The target is the energy transducer TonB from an Acidobacteriota bacterium.

Target sequence, possibly a single domain: MTGEDIRPALPIRGSDPQVNPWELHEEGDVIVEITVDEAGNVVDKKILSSMGLAIDRKVLLALETWHFHPATRDGIPIPSRQDVHYHFKPS

Starting nanobody, numbered sequentially like the target: QVQLVESGGALVQPGGSLRLSCAASGFTVSSYAMRWYRQAPGKEREWVAGMANGRGFRSYEDSVKGRFTISRDDARNTVYLQMNSLKPEDTAVYYCNVSDDGDYWGQGTQVTVSS

Predicted complex (target, then binder):
Amino acid sequence: MTGEDIRPALPIRGSDPQVNPWELHEEGDVIVEITVDEAGNVVDKKILSSMGLAIDRKVLLALETWHFHPATRDGIPIPSRQDVHYHFKPS
Amino acid sequence: QVQLVESGGALVQPGGSLRLSCAASGFTVSSYAMRWYRQAPGKEREWVAGMANGRGFRSYEDSVKGRFTISRDDARNTVYLQMNSLKPEDTAVYYCNVSDDGDYWGQGTQVTVSS
Repeated sequence: MTGEDIRPALPIRGSDPQVNPWELHEEGDVIVEITVDEAGNVVDKKILSSMGLAIDRKVLLALETWHFHPATRDGIPIPSRQDVHYHFKPS
Repeated sequence: QVQLVESGGALVQPGGSLRLSCAASGFTVSSYAMRWYRQAPGKEREWVAGMANGRGFRSYEDSVKGRFTISRDDARNTVYLQMNSLKPEDTAVYYCNVSDDGDYWGQGTQVTVSS
């Protein structure tokens, strides 16, 4: 059931994860699969790549604050999933 | 005045790499979601990659995952698209985009992947 004009959910606004410099021991990514509903809200989150419980938790909390323009199929809002990548580097 | 100026497009062979730049003025790139789109001849403009405001989590269209990387240099107020393992189907005009209460687009930069 494809061939339609499908556009992804795009971030509008939200808060950064509150990761302190002393929590970063190595460079890496936290990757989270998010589900965005038709209203643009993050309704599910799954860690795909972890940097440890403390950092992961802060990323997940931040993602709860995010609002998206929802994905659309031929201009009609639909739920969607996408991977979001947070990159962290020790200062 | 909001302006976006893309650069770095070129003719490359399949498997090659390019880095596109989007120099922004009139706003701070870290304050808004920044995006790359592309448009191949005869096709609609399609989203390629995005970087959220603030810390800037990154997201990618499935066909470019693992090959393209969006990044940002806040000191230069510039967004980049690093394109590796280029394929003929990546041939397009690439556009930088920012949305606030409306869409702002650059003029585009042509990427051609051909042997």

All structures and effects on binding described here are computed rather than measured, and may be mistaken.

## Ala52Leu

Ala52, in the nanobody's CDR2, rests against Pro11 and Trp66 of TonB. Replaced by leucine, it gives a variant that ranks far lower than the starting design, which remains the incumbent. No reliable binding mode is found. The space beside the two target rings probably accommodates a methyl group but not a longer, branched side chain.

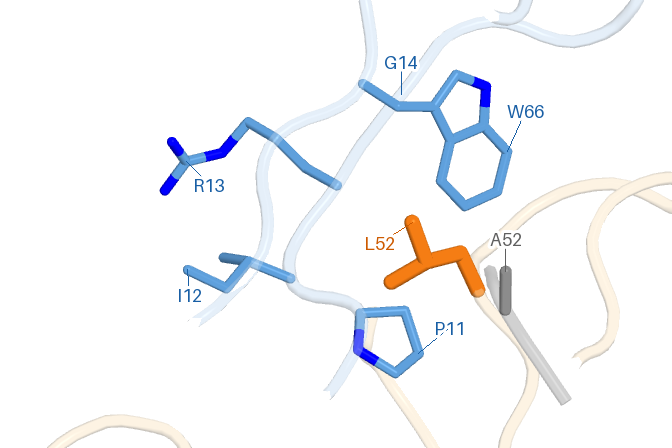
Ala52Leu near TonB's Pro11 and Trp66, with the old side chain in gray, the new one in orange and target residues in blue. Dashes in these pictures mark polar contacts in a single prediction; the text counts only contacts that most of the models share.

## Ser99Asp

Ser99 lies in CDR3 and has no persistent contact with the target. The mutation leaves the ranking essentially unchanged and is not kept. Aspartate finds no partner either, so the added negative charge seems to have little bearing on the interface.

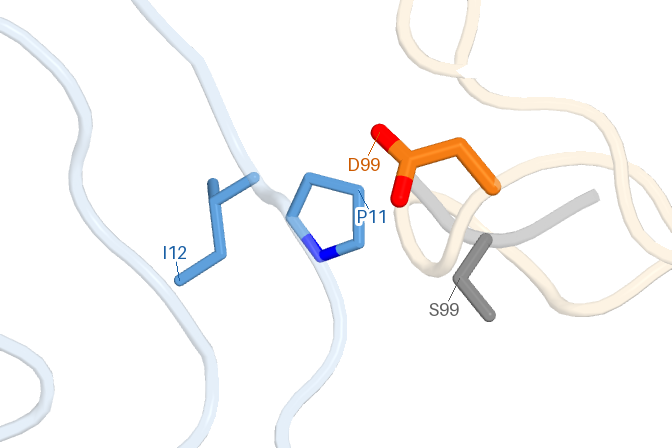
Ser99Asp with TonB's Pro11 and Ile12.

## Ser59Met

Ser59, in CDR2, forms a hydrogen bond with TonB's Gln82. Methionine here is computed to be strongly favorable, and the variant becomes the incumbent.

The hydrogen bond gives way to packing against the target's Pro11, Phe68, Gln82 and Val84. A flexible, nonpolar side chain can fit this largely hydrophobic patch, and covering it is likely worth more than a polar bond that water can replace. The nanobody's framework residue Glu44 also picks up a contact with TonB's Met1.

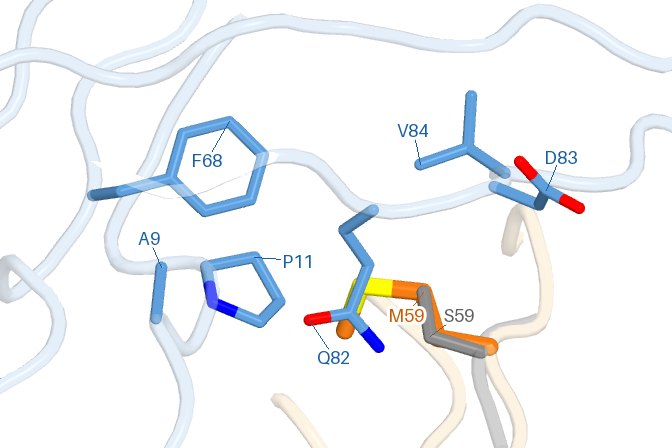
Ser59Met among TonB's Pro11, Phe68, Gln82 and Val84.

## Arg35Met

Arg35 of CDR1 lies against the target's Leu10. With methionine in its place, the variant ranks about level with the incumbent and is set aside. Met35 reaches TonB's Pro11 as well as Leu10, while the contact between Glu44 and the target's Met1 disappears. The arginine's charge appears dispensable, but the wider nonpolar contact brings no net gain.

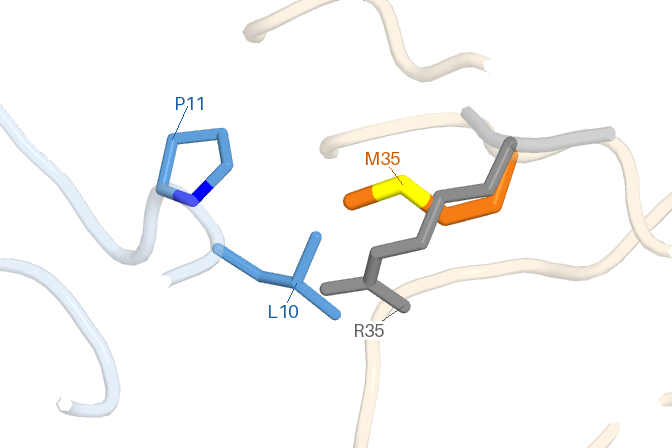
Arg35Met beside TonB's Leu10 and Pro11.

## Gly56Phe

Gly56, in CDR2, only grazes TonB's His85. The phenylalanine variant ranks neither higher nor lower to any real degree, so glycine stays.

The interface nevertheless changes considerably. Phe56 lies against the target's Asp16, Pro17, Tyr86 and Phe88 and makes a backbone hydrogen bond with His87. The nanobody's Asn53 gains contacts with TonB's Arg13 and Gly14, and its Arg55 trades packing on Asp16 for a salt bridge, but Ala52 loses the target's Pro11. Since Arg55 already covers the surface that the ring takes up, the mutation may mostly redistribute existing interactions.

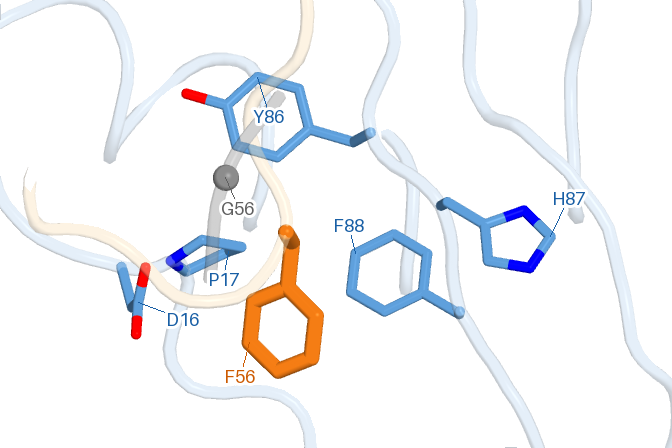
Gly56Phe with TonB's Asp16, Pro17, Tyr86, His87 and Phe88.

## Ala52Gly

This mutation removes the CDR2 methyl group that sits against TonB's Pro11 and Trp66. It is computed to be unfavorable and is dropped. Glycine loses Pro11 and hardly reaches Trp66, and a new hydrogen bond from the nanobody's Asn53 to the backbone of the target's Gly14 does not compensate. Together with the leucine result, this suggests a small recess that alanine fills well.

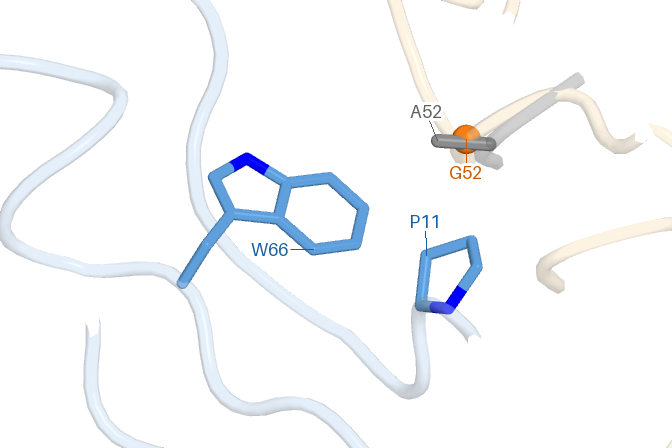
Ala52Gly beside TonB's Pro11 and Trp66.

## Arg55Tyr/Phe57Tyr

Two CDR2 residues change together. Arg55 makes a backbone hydrogen bond to TonB's Asp16 and lies along Asp16, Pro17, Tyr86 and Phe88. Phe57 nestles among the target's Pro11, Leu63, Trp66, Phe68, Val84 and Tyr86.

The double variant ranks far lower than the incumbent and yields no credible complex. A hydroxyl at position 57 could be stranded in hydrophobic surroundings, or a rigid ring at 55 could fit poorly where a flexible chain lay. The two effects cannot be separated here.

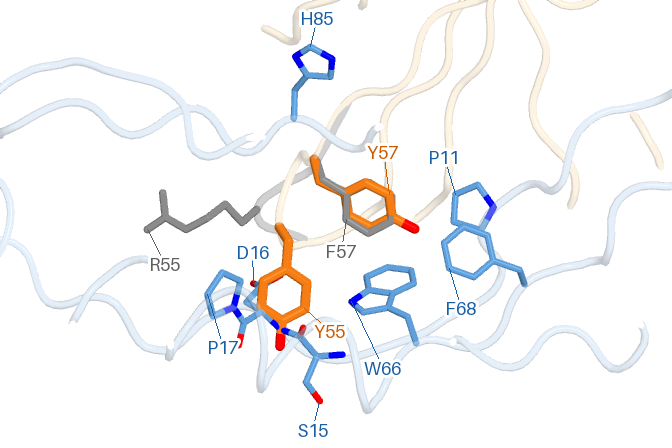
Arg55Tyr/Phe57Tyr laid onto the earlier design's pose, with TonB's Pro11, Asp16, Pro17, Trp66 and Phe68.

## Arg58Phe

Arg58, in CDR2, pairs with TonB's His85 through a backbone-to-backbone hydrogen bond, as neighboring strands do. Phenylalanine ranks lower, and the incumbent stands. The backbone bond survives and the ring adds packing on His85, but the nanobody's Arg55 loses the target's Pro17 and Tyr86. The bulky ring may shift the loop, gaining a local contact at the expense of others.

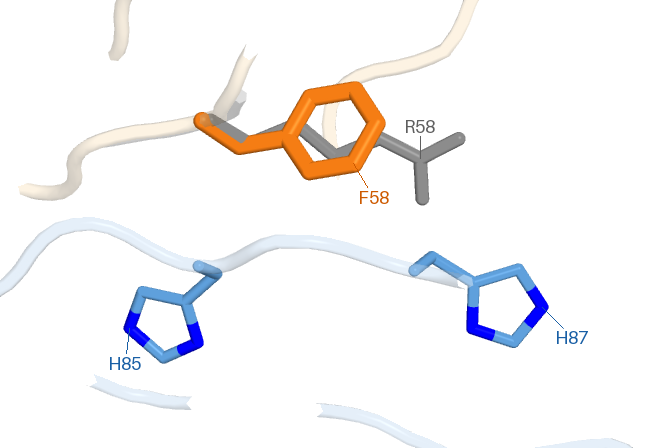
Arg58Phe beside TonB's His85 and His87.

## Arg55Asn

The long side chain of Arg55 extends from CDR2 over TonB's Asp16, Pro17, Tyr86 and Phe88. Shortening it to asparagine is computed to be unfavorable, so arginine is retained. Asn55 keeps both the backbone hydrogen bond and the packing with Asp16, but falls short of the other residues. Arginine probably contributes through its reach, because its methylene chain and flat guanidinium group can lie against proline and aromatic rings.

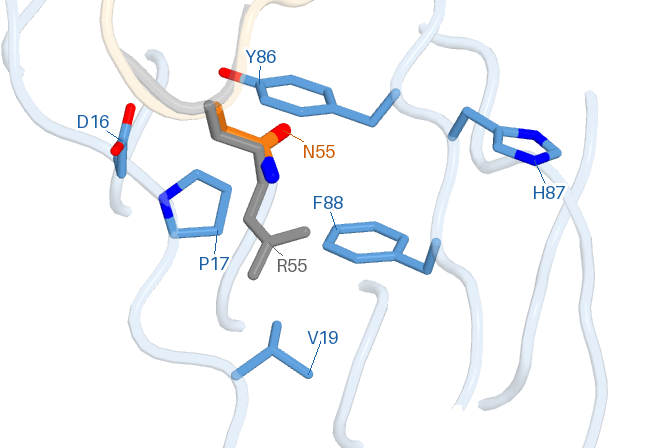
Arg55Asn with TonB's Asp16, Pro17, Tyr86 and Phe88.

## Phe57Ile

The ring of Phe57 occupies the hydrophobic pocket formed by TonB's Pro11, Leu63, Trp66, Phe68, Val84 and Tyr86. An isoleucine variant ranks far lower and is discarded, with no dependable placement on the target. Hydrophobicity alone seems insufficient: isoleucine is shorter, branches near the backbone and offers no flat face to the aromatic walls.

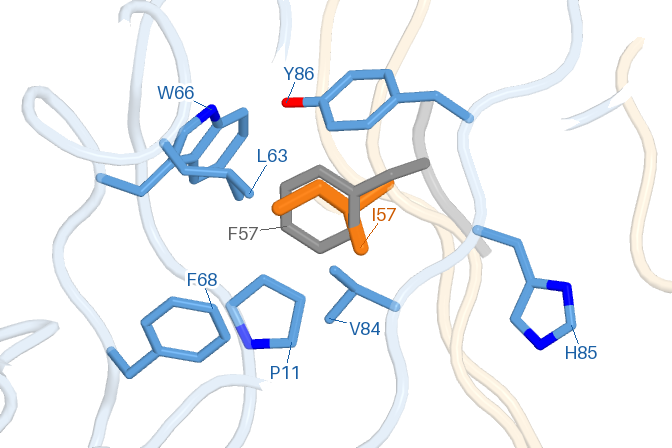
Phe57Ile in the pocket lined by TonB's Pro11, Leu63, Trp66, Phe68, Val84 and Tyr86.

## Phe57His

Histidine puts a different ring into the same pocket, where Phe57 touches the target's Trp66, Phe68 and their neighbors. The change is computed to be strongly unfavorable, and phenylalanine stays. Again no trustworthy complex emerges. Imidazole is flat but smaller, and its nitrogens are costly to bury without hydrogen-bond partners. The pocket appears to need size, shape and nonpolar character together.

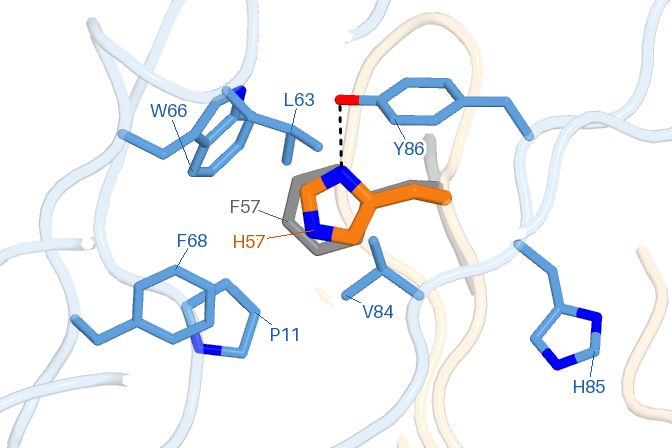
Phe57His among TonB's Pro11, Leu63, Trp66, Phe68, Val84 and Tyr86.

## Gly54Ala

Gly54 of CDR2 makes only glancing contact with TonB's Asp16. Adding a methyl group gives a variant that ranks lower and is not adopted. Ala54 engages Asp16 no better, while the nanobody's Ala52 loses the target's Pro11 and its Arg55 loses Pro17. Glycine allows backbone angles that other residues resist, and the loop may need these to position the residues on either side.

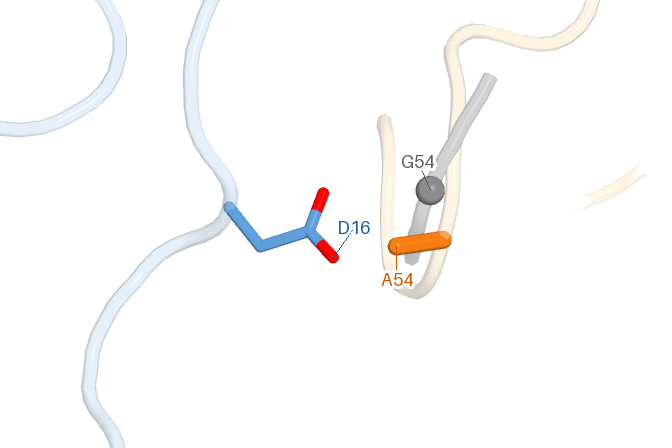
Gly54Ala near TonB's Asp16.

## Met59Arg

The incumbent's Met59 covers TonB's Pro11, Phe68, Gln82 and Val84. With arginine there, the design ranks far lower, and methionine is kept. The variant has no well-defined binding mode. Both side chains are long and flexible, but arginine would bring a charged, strongly hydrated group onto a mostly nonpolar patch, which is the likely penalty.

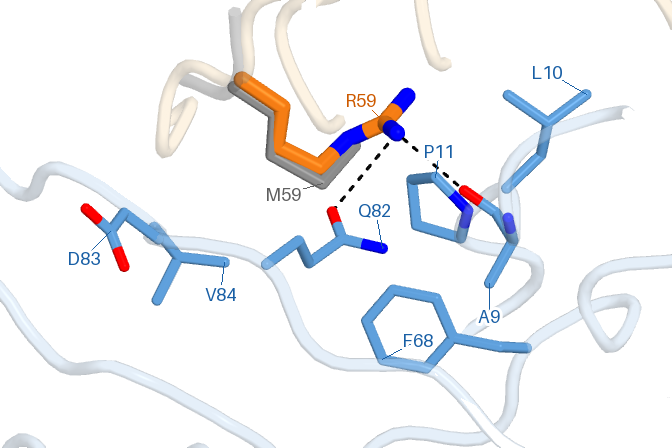
Met59Arg with TonB's Pro11, Phe68, Gln82 and Val84.

## Gly54Glu

Here glutamate replaces the CDR2 glycine that brushes TonB's Asp16. The mutation is computed to be strongly unfavorable and is rejected.

Glu54 scarcely contacts Asp16, although the nanobody's Gly56 gains a backbone hydrogen bond to it. As with alanine, Ala52 loses the target's Pro11 and Arg55 loses Pro17. The shared losses suggest that a side chain here disturbs the loop, and repulsion between glutamate and Asp16 may explain the larger penalty.

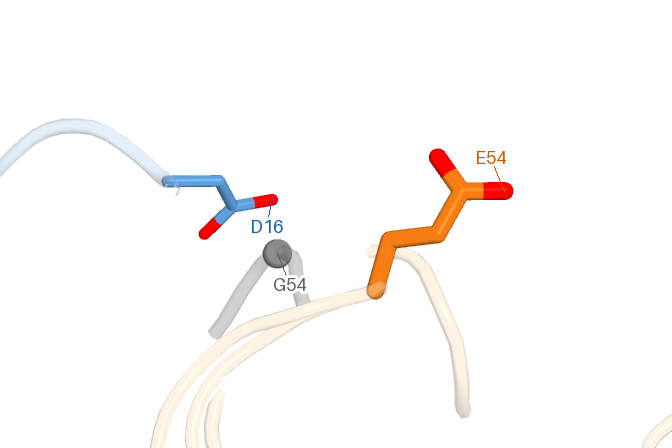
Gly54Glu near TonB's Asp16.

## Tyr32Lys

Tyr32, in CDR1, makes no lasting contact with TonB. The lysine variant ranks higher and takes over as the incumbent.

Lys32 has no stable target partner either. Elsewhere, the nanobody's Met59 extends its packing to TonB's Leu10, and Glu44 loses the target's Met1. That last contact also vanishes in many level and lower-ranking variants, so it probably matters little. The contacts do not clearly explain the gain, which may be an indirect effect of loop shape or charge.

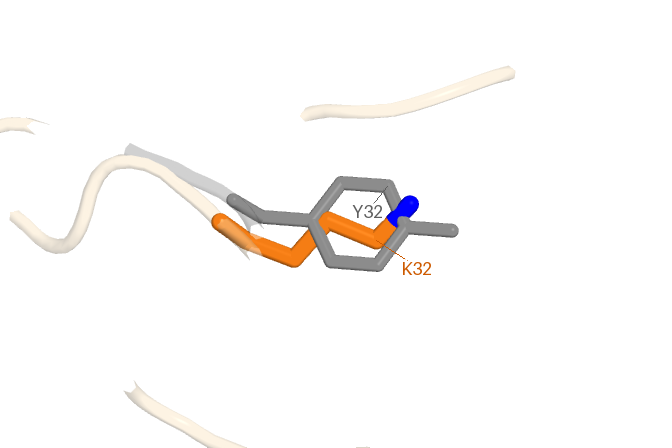
Tyr32Lys, with no target residue close enough to be drawn.

## Asn53Ser

In the incumbent, Asn53 of CDR2 lightly brushes TonB's Ile12, Asp16 and Trp66. Serine is computed to be favorable, and this variant is the new incumbent. Ser53 keeps only faint contact with Asp16 and Trp66, so no added interaction accounts for the result. A smaller polar side chain may simply sit more easily beside the nanobody's Ala52 and Gly54.

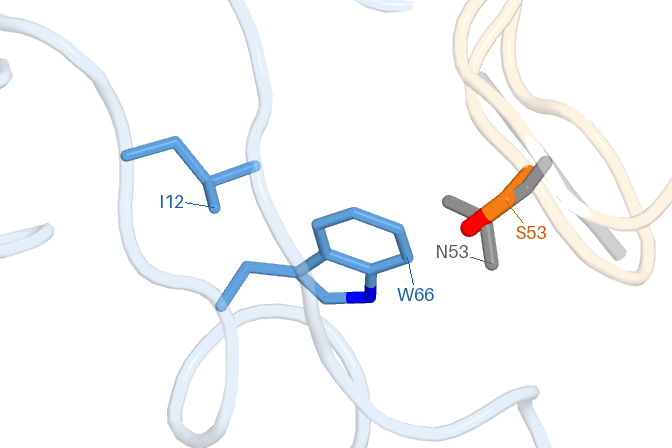
Asn53Ser near TonB's Ile12 and Trp66.

## Arg35Phe/Arg58Thr

Arg35 in CDR1 touches TonB's Leu10. Arg58 in CDR2 holds its backbone bond to the target's His85 and, in the incumbent, also leans on His87. Mutating both gives a variant that ranks higher, and both mutations are carried forward.

Phe35 lies against Leu10 and Pro11, while Thr58 preserves the backbone bond and gives up His87. The phenyl ring may suit the nonpolar surface, and threonine favors the extended backbone used in strand pairing. Neither mutation is tested alone, so neither can be credited. Methionine at 35 reached the same target residues without benefit, which shows that touching Pro11 is not sufficient.

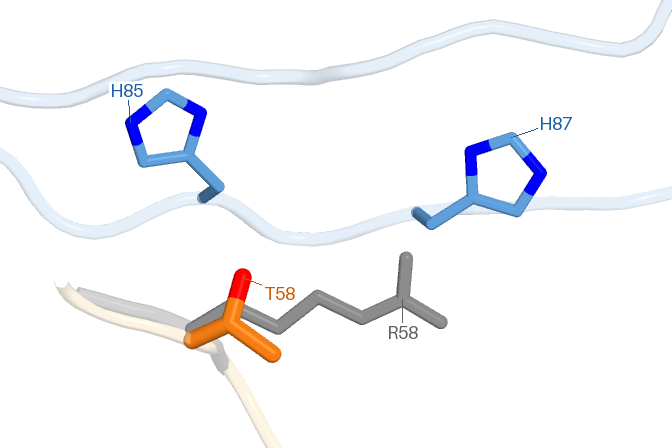
Arg58Thr beside TonB's His85 and His87.

## Phe35Tyr

Phe35 now spans the target's Leu10 and Pro11 from CDR1. Adding a hydroxyl to its ring is computed to be unfavorable, and the incumbent is unchanged. Tyr35 holds on to Leu10 but loses Pro11. The hydroxyl probably needs extra room or access to water, displacing the ring from its seat.

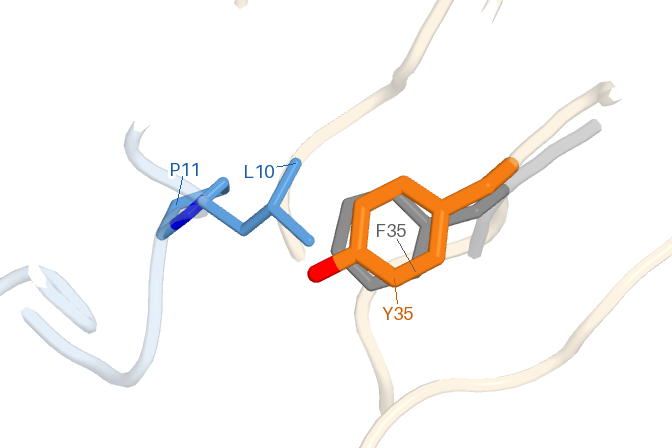
Phe35Tyr beside TonB's Leu10 and Pro11.

## The final design and what TonB favors

The best design overall carries Tyr32Lys/Arg35Phe/Asn53Ser/Arg58Thr/Ser59Met. It ranks far higher than the starting nanobody, and its interface is predicted with confidence.

Final sequence: QVQLVESGGALVQPGGSLRLSCAASGFTVSSKAMFWYRQAPGKEREWVAGMASGRGFTMYEDSVKGRFTISRDDARNTVYLQMNSLKPEDTAVYYCNVSDDGDYWGQGTQVTVSS

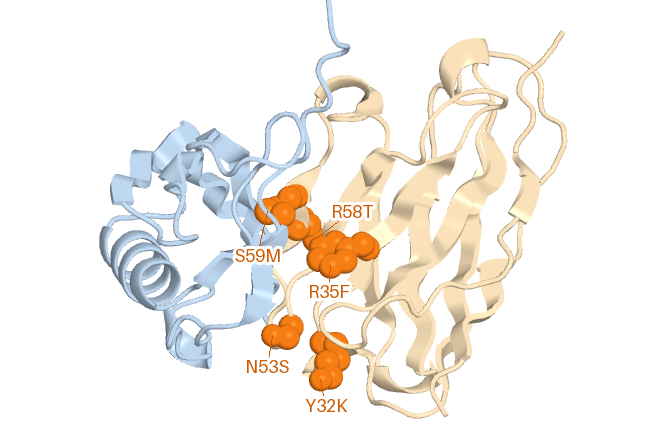
The final complex, with TonB in pale blue, the nanobody in pale orange and side chains that differ from the start as orange spheres.

The predictions favor an interface built around CDR2 and the hydrophobic surface surrounding TonB's Pro11. On the nanobody, position 57 wants phenylalanine in the pocket lined by the target's Leu63, Trp66, Phe68, Val84 and Tyr86. Position 59 wants a flexible, nonpolar side chain, and methionine there gives the largest single computed gain. Alanine fits at 52, glycine at 54, and the long arginine at 55, which reaches TonB's Pro17 and Phe88. Position 58 pairs with the target's His85 through its backbone, and threonine there is favored in combination with phenylalanine at 35, over TonB's Leu10 and Pro11. Lysine at 32 and serine at 53 are preferred for less evident reasons.

The nanobody's framework completes the modelled site, though it is untested by mutation: Trp47 lies on TonB's Pro8 and Leu10, while Glu44 and Lys65 form salt bridges with the target's Arg7 and Asp83, respectively.

The predictions argue against enlarging or removing the methyl group at 52, shortening 55, or placing a smaller or more polar residue at 57. They also disfavor a positive charge at 59, a bulky ring at 58, a hydroxyl on the ring at 35, and a side chain at 54, especially an acidic one.